# A nanobody against a Paenibacillus DUF2642 protein

The surface covered by this nanobody (VHH) consisted mostly of beta strands, with adjoining loops and a little helix, and mixed nonpolar side chains with threonines and other polar groups. It belongs to a DUF2642 domain-containing protein from an unclassified Paenibacillus, and the sequence used may be a single domain of that protein.

Target sequence: MSIISNGNQILPGTAIYSLLKRHIGSIIYITTSTGNEEGQLMAFNANFLTITTTALETKYVLTAELVSFTFRS

Starting nanobody: EVQLVESGGGLVQAGGSLRLSCAASGFAVRRGLMTWYRQAPGKEREWVAAIDVQGIPFYADSVKGRFTISRDNSKNTVYLQMNSLKPEDTAVYYCNVRVRGRSGRVDEYWGQGTQVTVSS

Co-folded model of the target and the binder:
Amino acid sequence: MSIISNGNQILPGTAIYSLLKRHIGSIIYITTSTGNEEGQLMAFNANFLTITTTALETKYVLTAELVSFTFRS
Amino acid sequence: EVQLVESGGGLVQAGGSLRLSCAASGFAVRRGLMTWYRQAPGKEREWVAAIDVQGIPFYADSVKGRFTISRDNSKNTVYLQMNSLKPEDTAVYYCNVRVRGRSGRVDEYWGQGTQVTVSS
């Protein structure tokens, strides 16, 4: 059973990579397969986003669980 | 009343170093997400570095390896050590906090900024 595949990674050279990179430091609103998250986007890599939530907790959101996201500046 | 006061800016030659300070009052810095932003003339504000309530530091790619954010809880102050400065680091640097207030809501506060100028 594979939970993560190449199709779910955020790779350099993709539009989603460029979008996330220019919004580091912004508030991101994330919908995942299991719920919603809100926080400041702190970092990301191919496999997860790092956010600081509205409760001021650090949370790692797996790219495989992403459905949608929006930014507020 | 929450206040943030930045200091430590100035004129420095390329390759030099500066340490910025953000002195906080009205809350304990260990309880906030403390962030440095910068804004150069004619450009949008850029996120630079942050230190979260756990003390974990985060950096923009453009400053990794050159800048270090740190926190001194006894002085209620956050620092940005800037080494190997480049002309493109020239900007007004702003301290920012997101912190839980007495109401339980997280509020955002900004300092007035400190100018950093890096000459070639």
């Amino acid at each position: 059973m594979s939970i993560i595949s190449n199709g779910n990674q955020i790779l350099p050279g993709t539009a989603i990579y460029s979008l996330l990179k220019r919004h580091i430091g912004s508030i991101i609103y994330i919908t995942t397969s299991t719920g919603n998250e809100e926080g400041q986007l702190m970092a990301f890599n191919a496999n997860f986003l790092t956010i600081t939530t509205t409760a001021l907790e650090t949370k790692y959101v797996l790219t495989a669980e992403l459905v949608s996201f929006t930014f507020r500046s | 009343e929450v206040q943030l006061v930045e200091s430590g800016g100035g004129l420095v030659q390329a390759g030099g170093s500066l340490r910025l300070s953000c002195a906080a009052s009205g809350f304990a810095v260990r309880r906030g997400l403390m962030t440095w932003y910068r804004q150069a003339p004619g450009k949008e504000r850029e996120w630079v570095a942050a230190i979260d309530v756990q003390g974990i530091p985060f950096y923009a790619d453009s400053v990794k390896g050159r800048f270090t954010i740190s926190r001194d809880n006894s002085k209620n102050t956050v620092y940005l050590q800037m080494n190997s400065l480049k002309p493109e680091d020239t900007a007004v640097y702003y301290c920012n906090v997101r912190v839980r207030g007495r109401s339980g809501r997280v509020d955002e506060y900004w300092g007035q900024g400190t100018q950093v100028t890096v000459s070639s």

All structures and binding changes described here were predicted by computation, and none was observed in an experiment. Numbering runs sequentially along each chain and follows no antibody scheme. Each mutant was made from, and compared with, the best design up to that point, called the reference.

## The CDR loops around target Leu56

In the starting design, binder Val53 (CDR2) and Val106 (CDR3) rested against target Leu56. Binder Leu33 (CDR1) and Phe58 (CDR2) lay over target Met42, while binder Tyr37 and Arg98 hydrogen-bonded to target Gln40. Framework Trp47 covered target Ile24 and Gly25, and framework Asp61 formed a salt bridge with target Lys21.

The first mutant combined Thr35 to His with Val53 to Trp, and it came out far behind in the prediction. Binder Thr35, in CDR1, had only grazed target Gln40, whereas Val53 had made a nonpolar contact with target Leu56. The mutant could not be placed on the target with confidence, so its contacts were unknown. Both replacements added bulk, and crowding at either position was a possible cause.

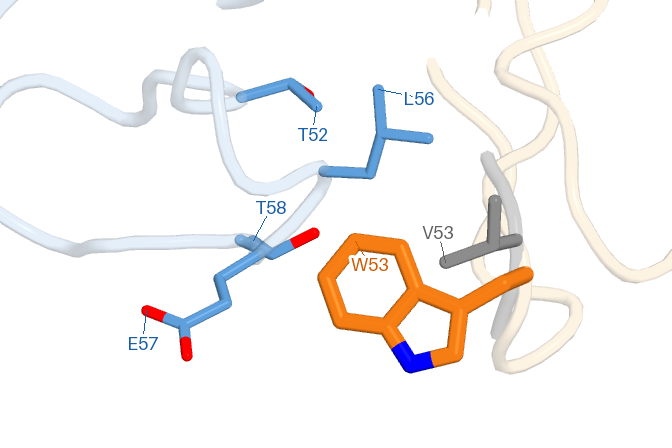
Val53 to Trp near target Thr52, Leu56, Glu57 and Thr58, with the old side chain in gray, the new one in orange and target residues in blue. In every panel, a dashed line is a polar contact in that particular model; a bond that most other predictions lack is treated as absent in the text.

Val53 to Ala with Val106 to Ile came out behind in the prediction. This pair altered both binder valines lying against target Leu56, shrinking one and lengthening the other, and left no reliable pose. The fit around that leucine may have depended on shape as well as nonpolar character.

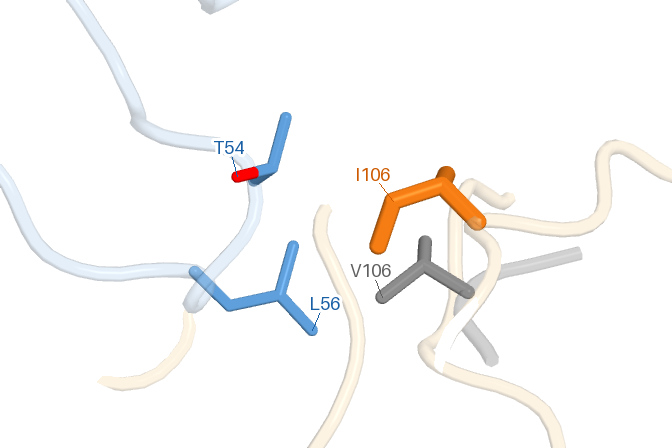
Val106 to Ile beside target Thr54 and Leu56.

Pairing Arg98 to Tyr with Val106 to Ile put the mutant far behind in the prediction. Binder Arg98, in CDR3, had lain along target Ile27 while hydrogen-bonding to target Gln40. A rigid ring would struggle to follow that flexible chain, although the binding pose was uncertain and the change beside target Leu56 could also have contributed.

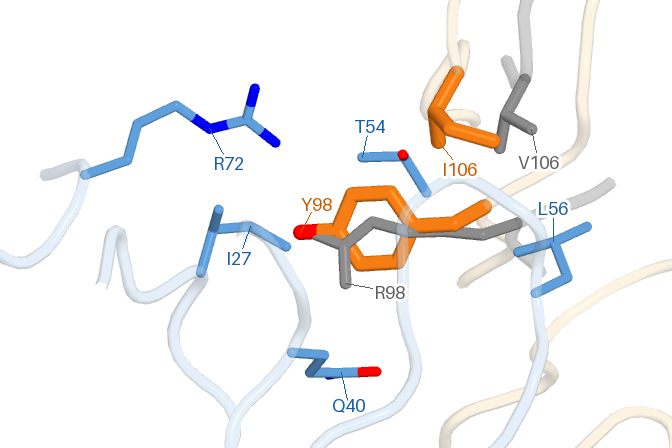
Arg98 to Tyr and Val106 to Ile, with target Ile27, Gln40, Thr54, Leu56 and Arg72.

With Val53 to Ile and Arg100 to Asn, the design came out behind in the prediction. Binder Ile53 still sat against target Leu56. In CDR3, Arg100 had brushed target Thr54, Ala55 and Leu56, and the shorter, neutral asparagine no longer reached Ala55. Such small contact differences did little to explain the loss.

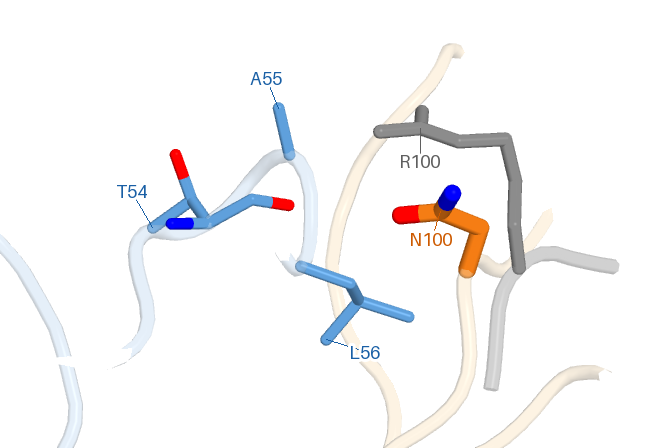
Arg100 to Asn beside target Thr54, Ala55 and Leu56.

Thr35 to Lys together with Arg100 to Trp also came out behind in the prediction. Both original binder residues had made only glancing contacts, Thr35 with target Gln40 and Arg100 with the target loop leading into Leu56. No dependable pose emerged, which suggested that even lightly engaged positions might not accept a new charge or a large ring.

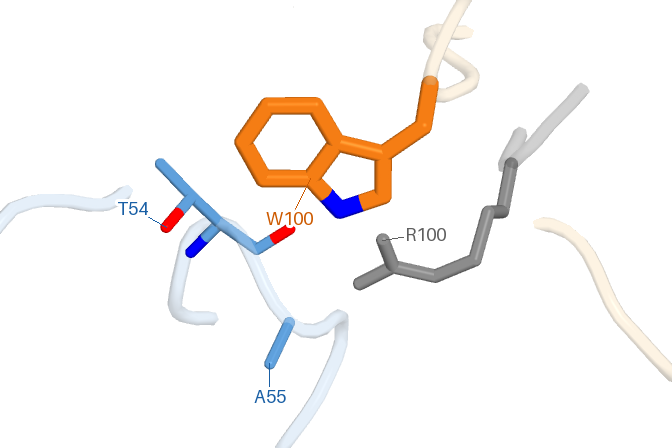
Arg100 to Trp near target Thr54 and Ala55, with the mutant laid onto the reference pose.

The mutant carrying Arg31 to Pro and Asp52 to Thr came out far behind in the prediction. Binder Arg31 (CDR1) had scarcely met target Leu56, but Asp52 (CDR2) had hydrogen-bonded to target Thr58. Losing the carboxylate or constraining CDR1 with proline could each have done harm, and the pose was too uncertain to tell. The starting design remained the reference.

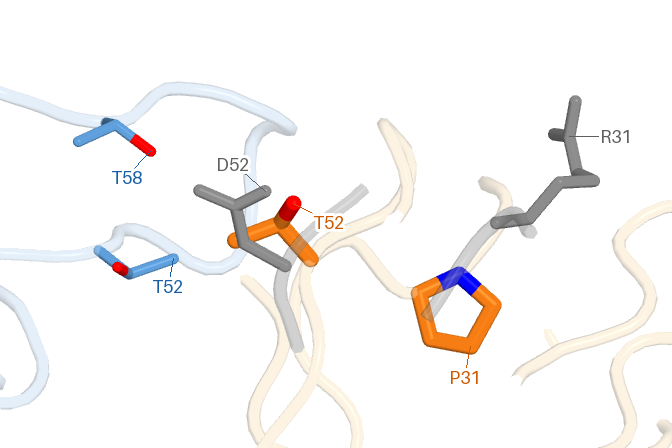
Asp52 to Thr and Arg31 to Pro, with target Thr52 and Thr58.

## The patch around target Gln40 and Met42

Leu33 to Gln with Arg98 to Lys came out ahead in the prediction and became the reference. Binder Leu33 had rested on target Gln40, Met42 and Thr52. Glutamine gave up the Met42 contact but stayed against Thr52 and hydrogen-bonded to both Gln40 and Thr52, as suits an amide facing polar neighbors. Binder Lys98 kept the bond to target Gln40 without the packing on Ile27.

Elsewhere, binder Trp47 gained contact with target Met42, binder Asp61 settled against target Lys21, and binder Arg100 bonded to the backbone of target Ala55. The improvement could not be assigned to either replacement alone.

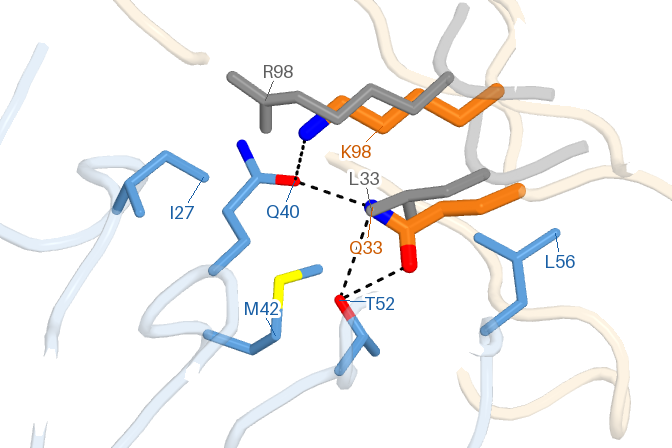
Leu33 to Gln and Arg98 to Lys among target Ile27, Gln40, Met42, Thr52 and Leu56.

Gln33 to Leu plus Lys98 to Leu came out behind this new reference in the prediction. Binder Leu33 recovered its original nonpolar contacts, while Leu98 only skimmed target Gln40 and Leu56. Neither side chain could hydrogen-bond, and the bond from binder Arg100 to target Ala55 disappeared too. The target surface around Gln40 appeared to favor polar partners.

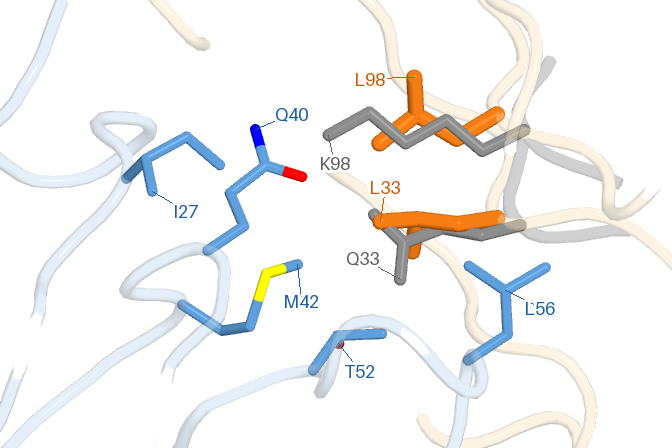
Gln33 to Leu and Lys98 to Leu among target Ile27, Gln40, Met42, Thr52 and Leu56.

When Val53 to Ser was combined with Phe58 to Trp, the result came out far behind in the prediction. Binder Val53 had leaned on target Leu56, and Phe58 on target Met42 and Thr50. Serine offered little nonpolar surface and tryptophan may have been too broad, but there was no trustworthy pose in which to check either idea.

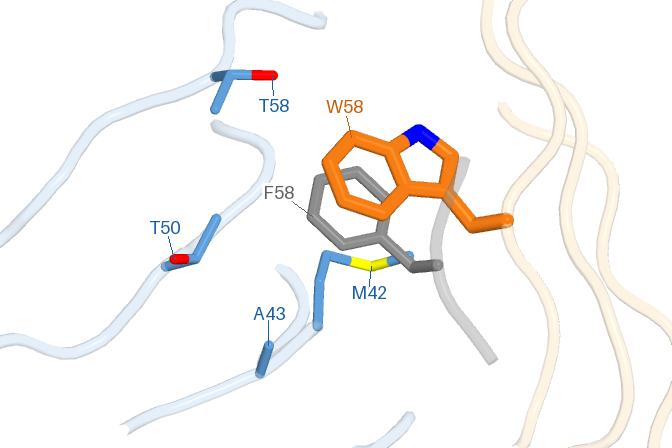
Phe58 to Trp near target Met42, Ala43, Thr50 and Thr58.

Phe58 to Lys with Lys98 to Leu likewise came out far behind in the prediction, with no well-defined pose. The pair put a charge where the binder's ring had covered target Met42 and removed the amine that had bonded to target Gln40. Leu98 had been compatible with a pose when paired with Leu33, which cast some suspicion on Lys58.

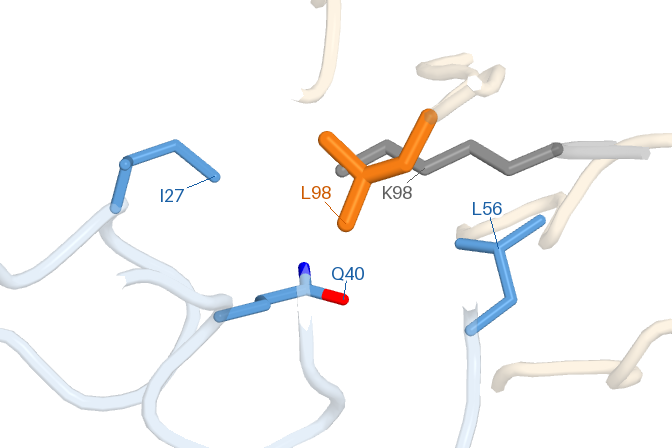
Lys98 to Leu near target Ile27, Gln40 and Leu56.

## CDR2 beside target Thr58 and Tyr60

Gln54 to Glu and Asp107 to Glu came out about level with the reference in the prediction and were not kept. Neither binder position had held a steady contact. Glu54, in CDR2, now just reached target Thr58, while Glu107, in CDR3, still had no lasting partner. Binder Lys98 lost its hydrogen bond to target Gln40, so that bond may not have been essential.

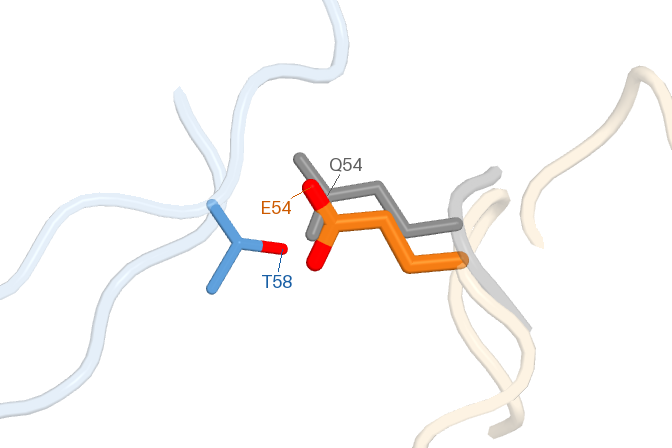
Gln54 to Glu near target Thr58.

Asp52 to Glu with Asp107 to Gly came out ahead in the prediction, and both were carried forward. Binder Glu52 kept the hydrogen bond to target Thr58, presenting a carboxylate to the hydroxyl from a longer side chain. Gly107, like the aspartate, made no steady contact. Better bond geometry or a freer, less acidic CDR3 might have helped, but the contacts did not show which.

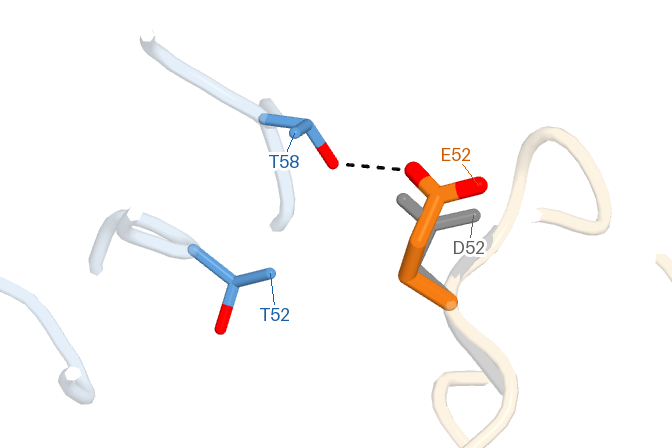
Asp52 to Glu beside target Thr52 and Thr58.

The CDR2 pair Ile56 to Leu and Pro57 to Thr came out ahead in the prediction and gave the next reference. Binder Ile56 had grazed target Tyr60, and the leucine lightly touched both target Tyr60 and Thr58. Binder position 57 had no stable contact before or after. The contacts explained little, though removing the proline may have let the backbone settle differently.

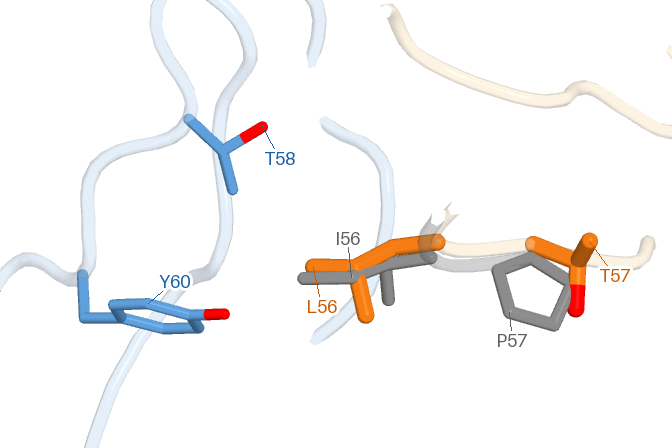
Binder Ile56 to Leu and Pro57 to Thr, with target Thr58 and Tyr60.

## The nonpolar contacts at target Leu56 and Met42

Arg100 to Leu with Val106 to Ile came out behind in the prediction. Binder Leu100 pressed against target Ala55 and Leu56, which the arginine had only brushed, and binder Ile106 added target Thr54 to its contact with Leu56. However, binder Trp47 lost target Met42. Extra bulk in CDR3 may have shifted the nanobody, trading one contact for others.

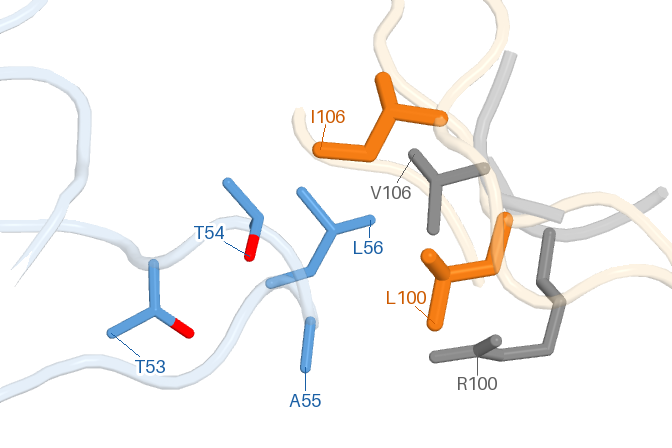
Val106 to Ile and Arg100 to Leu along target Thr53, Thr54, Ala55 and Leu56.

For Val53 to Ile with Lys98 to Tyr, the design came out far behind in the prediction. Binder Ile53 retained the contact with target Leu56. By this stage binder Lys98 only grazed target Ile27, Gln40 and Leu56, and tyrosine did the same, while binder Asp61 lost its close packing with target Lys21. These differences hardly accounted for so large a drop, but Ile53 and Tyr98 had each appeared in a losing mutant before.

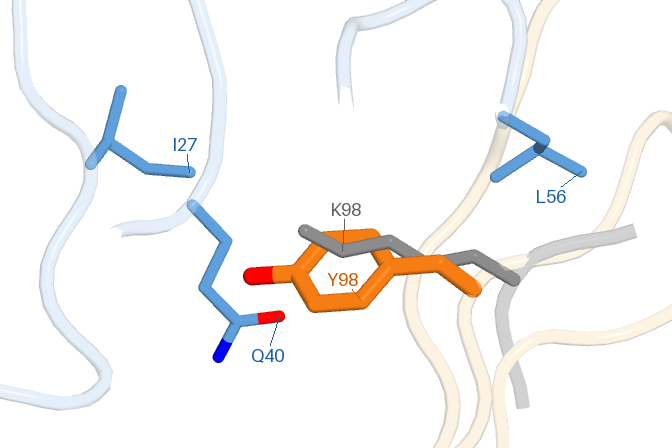
Lys98 to Tyr near target Ile27, Gln40 and Leu56.

Val53 to Leu with Phe58 to Asn came out far behind in the prediction. In the reference, binder Val53 met target Leu56 and binder Phe58 covered target Met42, Ala43 and Thr50. The mutant had no credible pose. A small amide was probably a poor substitute for the ring, and the differently branched leucine may have added to the problem.

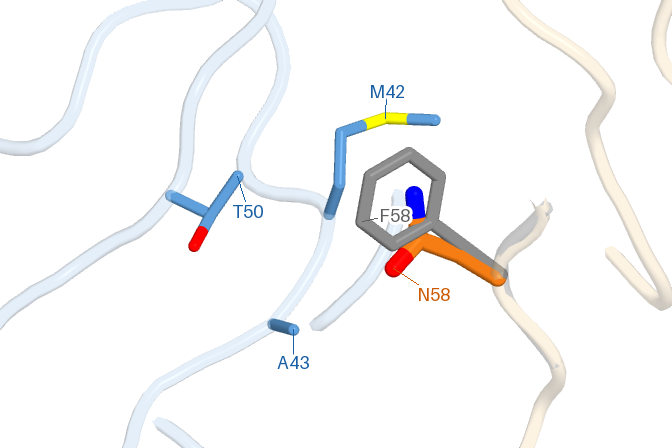
Phe58 to Asn near target Met42, Ala43 and Thr50, with the mutant laid onto the reference pose.

## The complete interface

The best design carried Leu33 to Gln, Asp52 to Glu, Ile56 to Leu, Pro57 to Thr, Arg98 to Lys and Asp107 to Gly. It came out far ahead of the starting nanobody in the prediction, with a confidently modelled interface.

Final nanobody: EVQLVESGGGLVQAGGSLRLSCAASGFAVRRGQMTWYRQAPGKEREWVAAIEVQGLTFYADSVKGRFTISRDNSKNTVYLQMNSLKPEDTAVYYCNVKVRGRSGRVGEYWGQGTQVTVSS

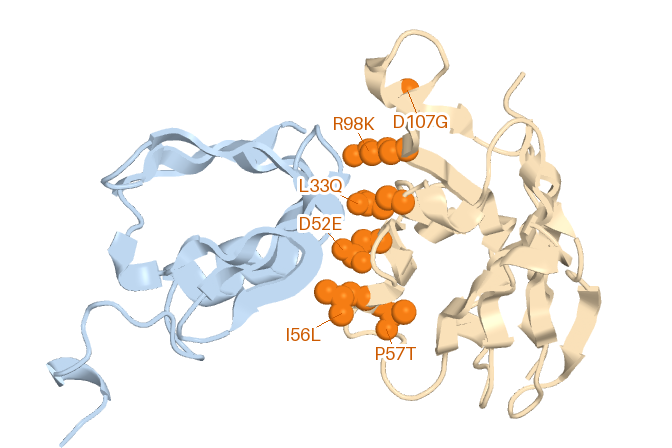
The whole final complex, with the target in pale blue, the binder in pale orange and side chains that differ from the start as orange spheres.

## What the target wants from a binder

The predictions favored polar partners for the target's polar groups: binder Gln33 at target Gln40 and Thr52, and a carboxylate, Glu52, at target Thr58. Framework Tyr37 also bonded to target Gln40, Asp61 paired with target Lys21, and Trp47 covered target Ile24, Gly25 and Met42, although these framework positions were never varied.

On the nonpolar patches, the predictions favored compact valines at binder positions 53 and 106 against target Leu56, and phenylalanine at binder position 58 over target Met42, Ala43 and Thr50. Every mutant that altered one of these came out behind.

Long, positively charged side chains were preferred at binder positions 98 and 100, despite their light final contacts. The predictions argued against tyrosine or leucine at 98, added bulk at binder position 35, and extra nonpolar packing from CDR3. Because every replacement was tested with a partner, these preferences are inferences from pairs.